A tyrosine at the end of a helix stands out on this target, a DUF4189 domain-containing protein from Hymenobacter. Both CDR-H1 and CDR-H3 of the starting antibody Fv reach toward it. All structures and binding outcomes here are computed, not measured.

Target sequence: MKAFLFLAAFILFPLAKSNAQTAAYLCSQTGAYGYCYGNSNVNGCAYNMCVKYGGTSPYSVFSTSSKGYGALVVGTGSNGVRVIGASGGYSSGADAVNRAKNECISRGGQNIYVADTWNDQN

Starting Fv, the initial lead: VH: QVQLVQSGAEVKKPGASVKVSCKASGFFSEFYPLHWVRQAPGQRLEWMGWIRPLGGDRIYDAKFQGRVTITRDTSASTAYMELSSLRSEDTAVYYCARERHGPFGIDVWGQGTLVTVSS VL: DIVMTQSPDSLAVSLGERATINCKSSQSLYDPVFGQSDLAWYQQKPGQPPKLLIYWASFRKSGVPDRFSGSGSGTDFTLTISSLQAEDVAVYYCKQDKNTNTFGGGTKVEIK

Predicted complex (target, then binder):
């Protein structure tokens, strides 16, 4: 039983495919979200951050391998649940914010606000 | 604009309780962890506890366990901290503060509430 | 319980010069879930609440000037202000959040 789980875990998670520089995750059931940038495993980081704040079934909302400006926008859907929009890899902060707003709005977000902005270039 | 606005200064006698309010505007406070941190005059910042989002657990520092209660009224977008059995050592500025969803720590602080405990 | 120790208690630095603040934890702050150290730096100016500068030991919060940098891992951490400005006069706190939260004792930075 334990040895079988070890082998299955190695096969199911190929690390060579994950190059993301920014990721954002949402749990629609609880409204929890998480996002990470500039980390070696931003998808795992964002997923675990969503769990840390109450995510029971996080799903990816955004992922990019591009360094640059990014933003996170938060809003409320018509049914009262959390909606987010995220962006990354932009050459300007203004463009990153505009994209994240549009992503949030396109997902039904209302009463939106910019929760964070960043630049993950070194 | 994202804001936390706290109730006004209070003067209390030893043995009394104090309840400080923290009203959120510009965000839905029930979706964020809220911390309470105090600072006695000339002293370091001291973490008291937090309430997790969405009706989640309350976690208190061991120093305050049994004396502090952190609550949230989602209909009023307001959090509360009540500290009982006040002593002169509890004279401090009390802050409420929001933690971001993400790895990024506490990012929005209330203006602080001075609580003075004197006989 | 994780004890956070800052040094020095106060520091006087000439305008334009480097300021260095140290923070030591009694236990490793490395968080294997995130692959980072759960250490943040806050700035507190007189009469104001604290302001976050650095998280995960070395990640600068958006909007914080790039003269602020953090380094270190495990138990030993450093905040550096590469060229001190007048507006940087403040008390600086490290904080761990690996197990509850604990602030360091603070370091007061003044202009020499």
């Amino acid at each position: 039983m334990k040895a079988f789980l070890f082998l299955a875990a190695f096969i199911l998670f190929p690390l060579a495919k994950s190059n993301a520089q920014t990721a954002a995750y949402l749990c629609s059931q609880t409204g929890a979200y998480g996002y990470c940038y500039g980390n070696s495993n931003v998808n795992g980081c964002a997923y675990n951050m969503c769990v840390k704040y109450g995510g029971t079934s996080p799903y990816s909302v955004f992922s990019t391998s591009s360094k640059g400006y990014g933003a996170l926008v938060v809003g409320t859907g018509s049914n009262g649940v959390r909606v987010i929009g995220a962006s990354g890899g932009y050459s300007s902060g203004a463009d990153a914010v505009n994209r994240a707003k549009n992503e949030c709005i396109s997902r039904g977000g209302q009463n939106i606000y910019v929760a964070d902005t960043w630049n993950d270039q070194n | 604009q994202v804001q936390l606005v706290q109730s006004g200064a209070e003067v209390k006698k030893p043995g009394a309780s104090v309840k400080v309010s923290c009203k959120a505007s510009g965000f839905f406070s029930e979706f964020y962890p809220l911390h309470w941190v105090r600072q006695a005059p000339g002293q370091r910042l001291e973490w008291m506890g937090w309430i997790r989002p969405l009706g989640g657990d309350r976690i208190y520092d061991a120093k305050f366990q049994g004396r502090v209660t952190i609550t949230r009224d989602t209909s009023a977008s307001t959090a509360y901290m009540e500290l009982s059995s006040l002593r002169s050592e509890d004279t401090a500025v009390y802050y409420c503060a929001r933690e971001r969803h993400g790895p990024f720590g506490i990012d929005v602080w209330g203006q602080g509430t001075l609580v003075t405990v004197s006989s | 319980d994780i004890v956070m120790t800052q040094s020095p208690d106060s520091l006087a630095v000439s305008l334009g010069e480097r300021a260095t603040i140290n923070c030591k934890s009694s236990q490793s702050l490395y968080d294997p879930v995130f692959g980072q150290s759960d250490l943040a730096w806050y700035q507190q100016k007189p009469g104001q609440p604290p302001k976050l500068l650095i998280y995960w030991a070395s990640f600068r919060k958006s909007g914080v000037p790039d003269r602020f940098s953090g380094s270190g891992s495990g138990t030993d951490f450093t905040l550096t202000i590469s060229s001190l400005q007048a507006e940087d006069v403040a008390v600086y706190y490290c904080k761990q959040d690996k197990n509850t939260n604990t602030f360091g004792g603070g370091t007061k930075v003044e202009i020499k």

H: and L: mark the antibody's heavy and light chains, each numbered sequentially. Unprefixed residues, such as that tyrosine, Y53, belong to the target.

## Variant 1

Problem: H:R98 in CDR-H3 grazes Y113, the H:G102 backbone hydrogen-bonds to Y53, and L:F59 in CDR-L2 rests on G38. Is the H:R98Y, H:G102E, L:F59Y variant predicted to bind less well than the current lead?

Solution: Yes, less well. No reliable pose emerges. Glutamate may crowd the space glycine leaves beside Y53, though any of the edits could be responsible.

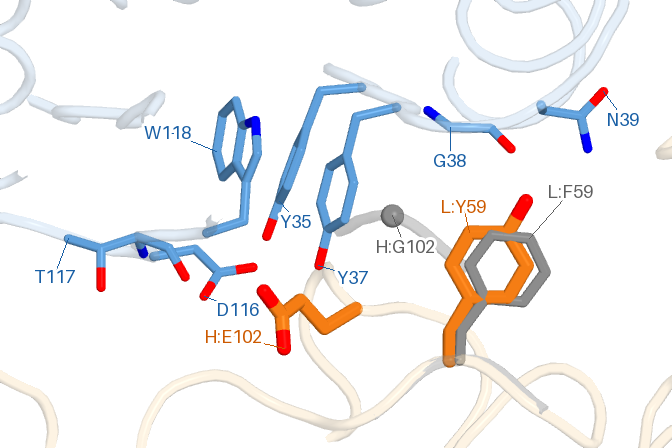
H:G102E and L:F59Y overlaid on the lead's pose near Y35, Y37 and G38, with old side chains gray, new ones orange and target residues blue. Each close-up shows one of several predicted models, with close polar atoms joined by dashes; only those that persist from model to model count as bonds in the text.

## Variant 2

Problem: H:R52 in CDR-H2 hydrogen-bonds to the K52 backbone. Would H:R52N be expected to raise or lower binding?

Solution: Lower it, most likely. The pose is uncertain. Asparagine can donate hydrogen bonds but probably lacks arginine's reach.

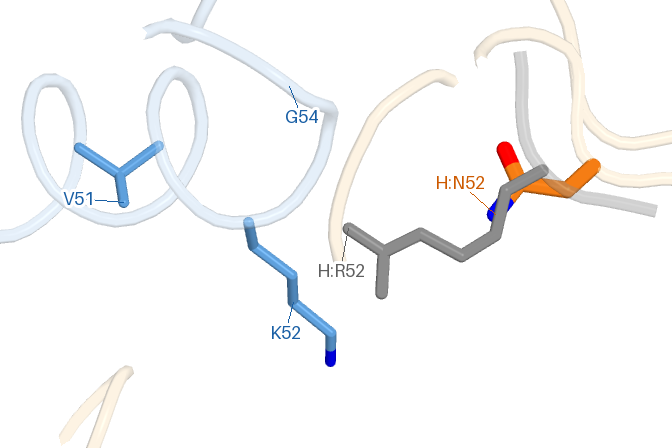
H:R52N beside V51, K52 and G54.

## Variant 3

Problem: L:F34 in CDR-L1 lies against helix residues C45, N48 and M49, while L:F59 touches G38. State whether L:F34Y with L:F59R is predicted to be favourable or unfavourable for binding.

Solution: Unfavourable. The antibody cannot be placed with confidence. Both edits add polar groups, which may lack partners in this setting.

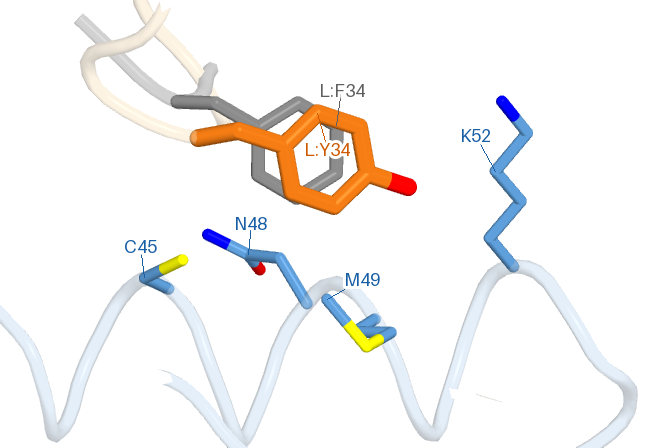
L:F34Y beside C45, N48 and M49.

## Variant 4

Problem: In CDR-H3, H:E99 forms a salt bridge with K52 and hydrogen-bonds to Y53, while H:H101 leans on Y33 and Y53. Is predicted binding gained or reduced with H:E99Y and H:H101V?

Solution: Reduced, with no dependable pose. Losing the negative charge opposite K52 is a plausible cause, but the edits are not separated.

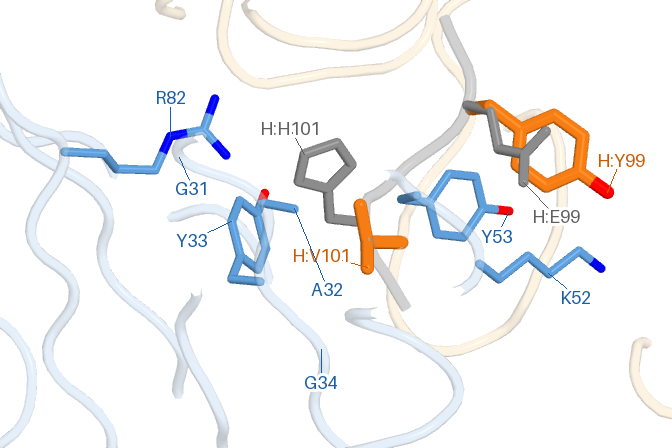
H:E99Y and H:H101V near Y33, K52 and Y53.

## Variant 5

Problem: H:H101 contacts Y33 and Y53, and framework residue L:Y55 hydrogen-bonds to Y37. Is the H:H101W, L:Y55L variant predicted to bind less well than the current lead?

Solution: Yes, less well. Its placement is unresolved. Tryptophan may be too bulky between the tyrosines, and leucine has no hydroxyl to offer Y37.

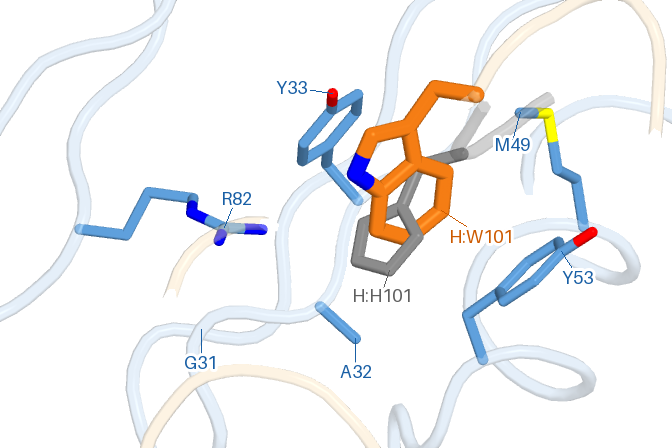
H:H101W near Y33, Y53 and R82.

## Variant 6

Problem: H:R52 donates a hydrogen bond to the K52 backbone. Would H:R52F be expected to raise or lower binding?

Solution: Lower it, most likely. The model settles on no clear pose. Phenylalanine is large but has no side-chain donor, suggesting that size alone cannot replace arginine.

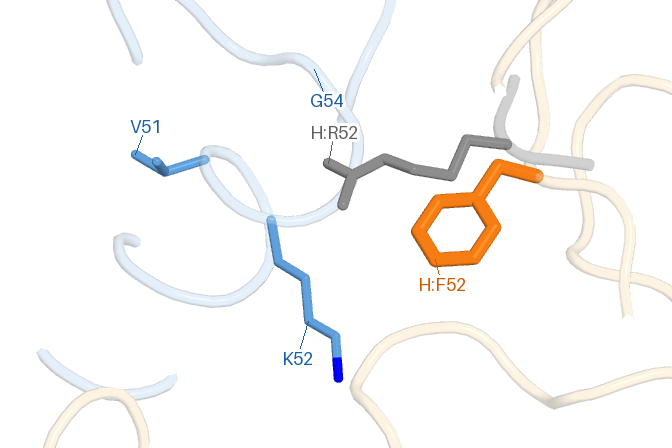
H:R52F beside V51, K52 and G54.

## Variant 7

Problem: H:Y32 in CDR-H1 hydrogen-bonds to Y33 and Y113, the H:G102 backbone to Y53, and L:Y55 to Y37. State whether combining H:Y32G, H:G102A and L:Y55L is predicted to be favourable or unfavourable.

Solution: Unfavourable, and the pose is doubtful. Removing both tyrosines plausibly loosens the hold on the target's strands, so alanine cannot be singled out.

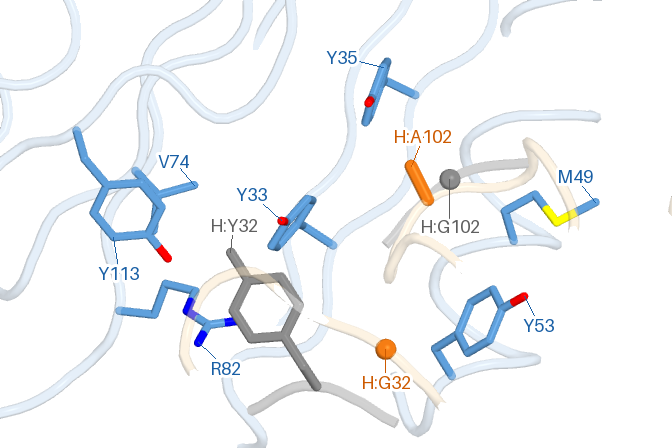
H:Y32G and H:G102A near Y33, Y53 and Y113.

## Variant 8

Problem: H:E99 pairs with K52, H:G102 meets Y53 through its backbone, and L:S62 in CDR-L2 hydrogen-bonds to T117. Is predicted binding gained or reduced with H:E99T, H:G102F and L:S62Y?

Solution: Reduced. No trustworthy complex results. Threonine cannot form the salt bridge, and rings replacing small residues may clash; each could contribute.

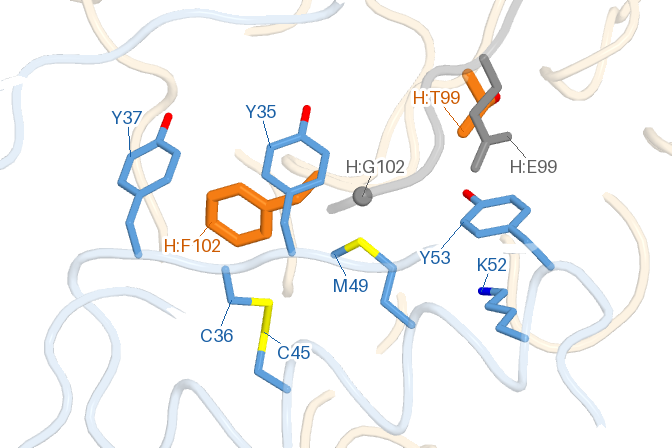
H:E99T and H:G102F near M49, K52 and Y53.

## Variant 9

Problem: H:F104 in CDR-H3 nestles against strand residues Y35 and Y37. Is the H:F104L variant predicted to bind less well than the current lead?

Solution: Yes, less well, with no firm placement. In the starting pose, a flat ring probably fits these tyrosines better than branched leucine does.

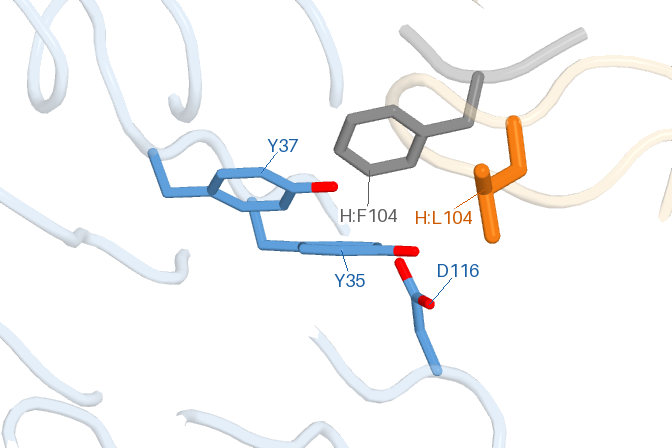
H:F104L beside Y35, Y37 and D116.

## Variant 10

Problem: H:P33 in CDR-H1 touches Y53, L:F34 covers C45, N48 and M49, and L:F59 meets G38. Would H:P33L, L:F34Y and L:F59R together be expected to raise or lower binding?

Solution: Raise it, most likely, and by a large margin. This variant becomes the current lead, and the pose shifts. L:Y34 stays against C45 and M49 while its backbone hydrogen-bonds to N39. L:R59 bonds to N39 and the Y37 backbone, and H:R100 to the A115 backbone. H:F27 leaves Y113, H:L54 leaves T30, and H:Y32 loses its bond to Y33.

The same light-chain edits lowered predicted binding in variant 3, so H:P33L makes the difference in this combination. Yet leucine makes no lasting target contact. Removing proline may let CDR-H1 adjust, bringing the light chain's polar groups to their partners.

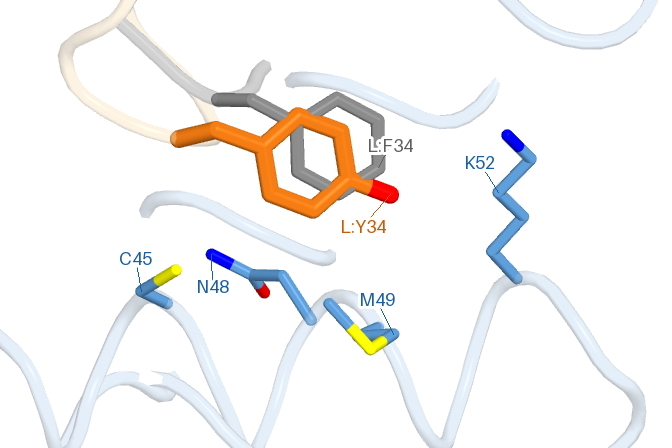
L:F34Y beside C45, N48, M49 and K52.

## Variant 11

Problem: H:H101 now contacts A32, Y33 and Y53 and hydrogen-bonds to R82 and the Y33 backbone. H:F104 only brushes Y35 and D116. State whether H:H101P with H:F104A is predicted to be favourable or unfavourable.

Solution: Favourable, and both edits join the current lead. Proline keeps the contact with Y33 and Y53, while alanine makes no stable contact. H:L33 and H:R52 settle against Y53, and H:R52 regains the K52 backbone, although H:G102 loses its bond to Y53. Proline may stiffen CDR-H3 usefully, and the shifted pose seems not to need the phenylalanine. Neither edit is tested alone.

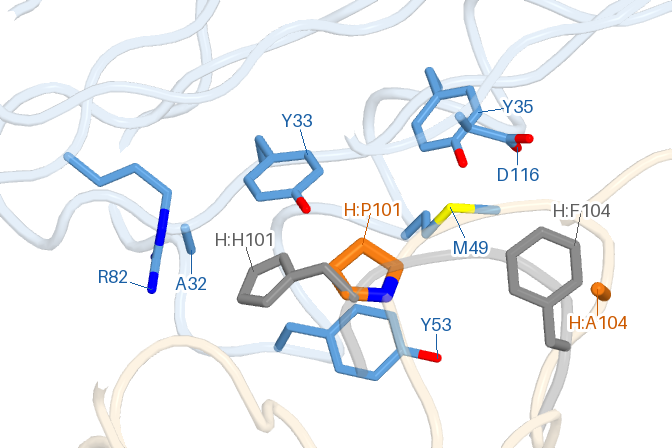
H:H101P and H:F104A near Y33, Y35 and Y53.

## Variant 12

Problem: H:E30 in CDR-H1 skims R82, and L:R59 hydrogen-bonds to the backbones of Y37 and G38. Is predicted binding gained or reduced with H:E30N and L:R59Q?

Solution: Greatly reduced, despite a new bond from the L:V33 backbone to N48. Asparagine still skims R82, but glutamine loses the backbone bonds and only grazes N122. Losing arginine's long, hydrogen-donating side chain is the likelier cause, though removing a negative charge near R82 may contribute.

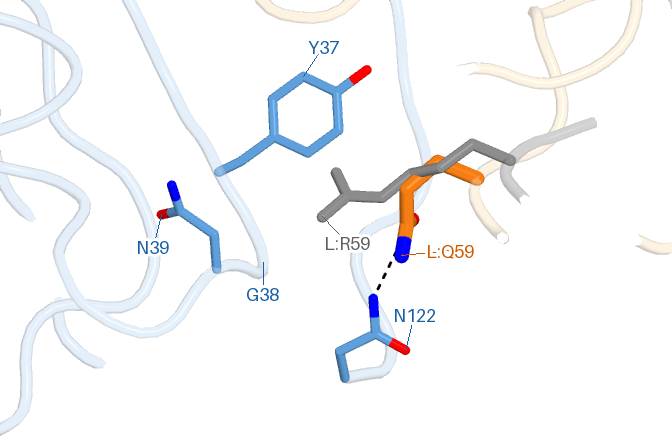
L:R59Q near Y37, G38, N39 and N122.

## Variant 13

Problem: H:L33 now presses against Y53. Is the H:L33T variant predicted to bind less well than the current lead?

Solution: Yes, less well. Threonine scarcely reaches Y53. H:R52 loses its hold on K52 and Y53, and H:R100 its backbone bond to Y53, despite gains elsewhere at T30, Y53 and Y113. Leucine's longer hydrophobic side chain probably helps seat the target's helix end.

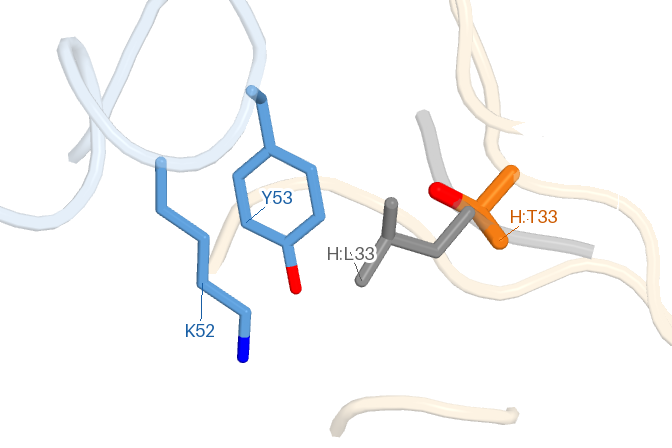
H:L33T beside K52 and Y53.

## Variant 14

Problem: L:V33 in CDR-L1 sits against N48. Would L:V33H be expected to raise or lower binding?

Solution: Raise it, most likely, and the edit enters the current lead. Histidine keeps the N48 contact and reaches F10, while its backbone hydrogen-bonds to N48. L:Q36 also gains a bond to N39. A larger, polar side chain plausibly suits this edge of the helix better than valine.

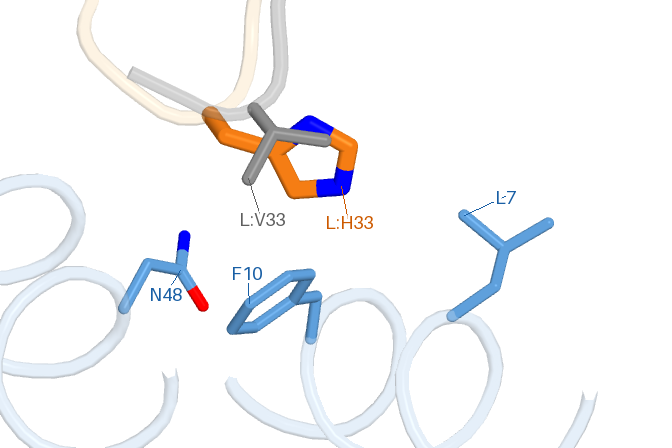
L:V33H near L7, F10 and N48.

## Variant 15

Problem: H:Y32 lies among Y33, Y53 and R82, hydrogen-bonding to R82 and the G31 backbone. H:R52 bonds to the K52 backbone and touches Y53 and G54. State whether H:Y32Q with H:R52Y is predicted to be favourable or unfavourable.

Solution: Unfavourable. Glutamine retains only Y53, and the new tyrosine meets F6 instead of the helix end. H:L33 loses Y53, and L:Q36 and L:W56 lose N39. Small gains at R82 and M49 apparently cannot compensate. The result fits the earlier H:R52 replacements, though either edit could matter.

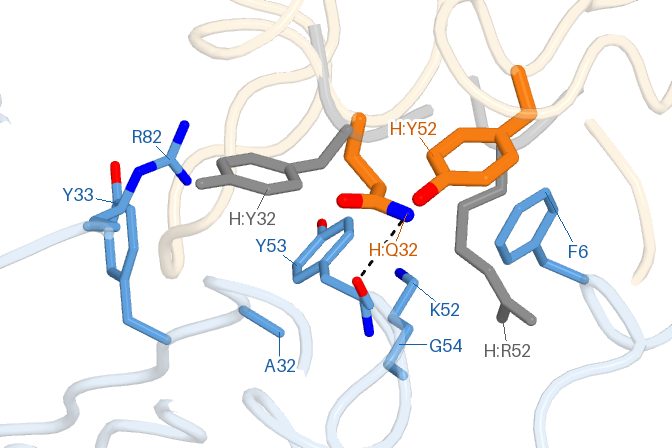
H:Y32Q and H:R52Y near F6, Y33, K52, Y53 and R82.

## Variant 16

Problem: H:E30 lightly touches Y113, while H:E99 engages K52 and Y53. Is predicted binding gained or reduced with H:E30Y and H:E99D?

Solution: Neither; it is about unchanged, and the current lead stays. Aspartate preserves the K52 salt bridge and the hydrogen bond and packing with Y53, while tyrosine finds no consistent partner. L:Q36 loses its N39 bond and L:W56 its M49 contact. At H:99, the carboxylate seems to matter more than side-chain length.

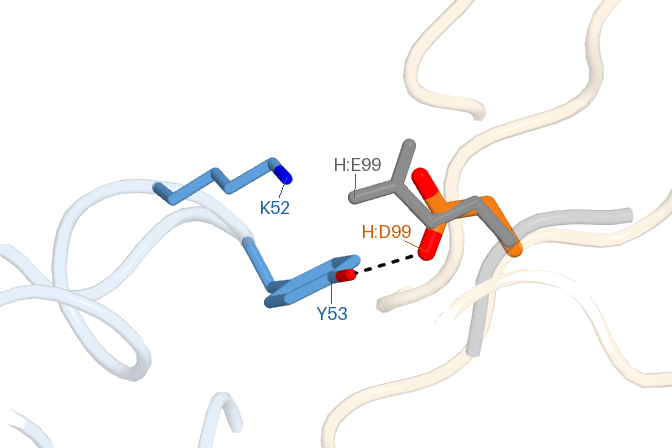
H:E99D beside K52 and Y53.

## Variant 17

Problem: L:H33 contacts F10 and N48, whereas H:G55 in CDR-H2 and L:K98 in CDR-L3 have no regular target partner. Is the H:G55N, L:H33N, L:K98T variant predicted to bind less well than the current lead?

Solution: No, about as well, so the lead is kept. L:N33 loses F10 but makes backbone hydrogen bonds with N41, N48 and C45. The other new residues stay clear of the target. Nearby, bonds to N41 and G38 appear while some to N39 disappear. These exchanges may balance, suggesting that histidine's ring is not essential.

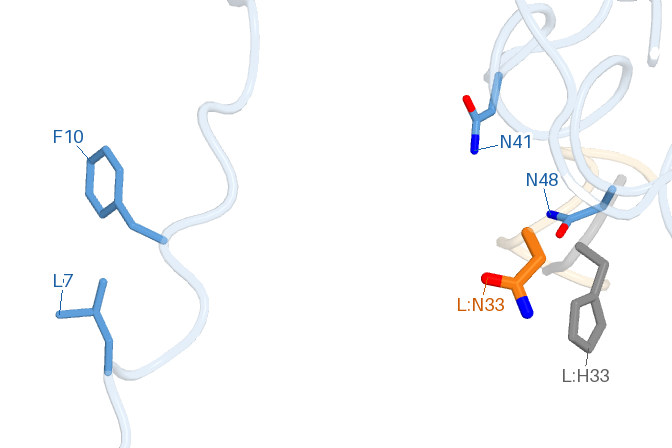
L:H33N near F10, N41 and N48.

## What the target wants

The best design overall is variant 14, carrying H:P33L, H:H101P, H:F104A, L:V33H, L:F34Y and L:F59R. Its modelled interface is confident, and it is predicted to bind far better than the start.

Final sequence: VH: QVQLVQSGAEVKKPGASVKVSCKASGFFSEFYLLHWVRQAPGQRLEWMGWIRPLGGDRIYDAKFQGRVTITRDTSASTAYMELSSLRSEDTAVYYCARERPGPAGIDVWGQGTLVTVSS VL: DIVMTQSPDSLAVSLGERATINCKSSQSLYDPHYGQSDLAWYQQKPGQPPKLLIYWASRRKSGVPDRFSGSGSGTDFTLTISSLQAEDVAVYYCKQDKNTNTFGGGTKVEIK

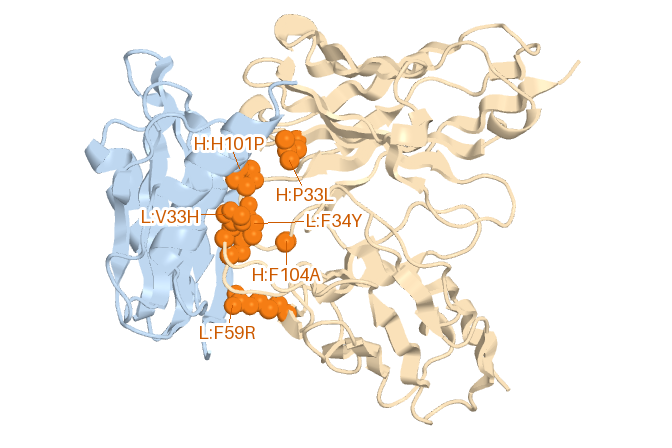
The final complex, with the target pale blue, the antibody pale orange and side chains that differ from the start as orange spheres.

The predictions favour enclosing the helix end at K52 and Y53. That calls for a carboxylate at H:99, arginine at H:52 to reach the backbone, and leucine at H:33. Tyrosine at H:32 and compact proline at H:101 bridge Y53 and Y33.

On the light-chain side, they favour aromatic residues at L:34 and L:56 over C45 and M49, and histidine or asparagine at L:33 beside N48. Tyrosine at L:55 and arginine at L:59 supply hydrogen bonds around Y37 and N39.

They argue against replacing H:R52 or shortening H:L33. Removing the H:99 charge, losing H:Y32, L:Y55 or L:R59, and enlarging H:G102 also look risky, although these are seen only in combinations. Finally, preferences appear to depend on context: H:F104 and the L:F34Y, L:F59R pair both behave differently once H:P33L is present and the pose has shifted.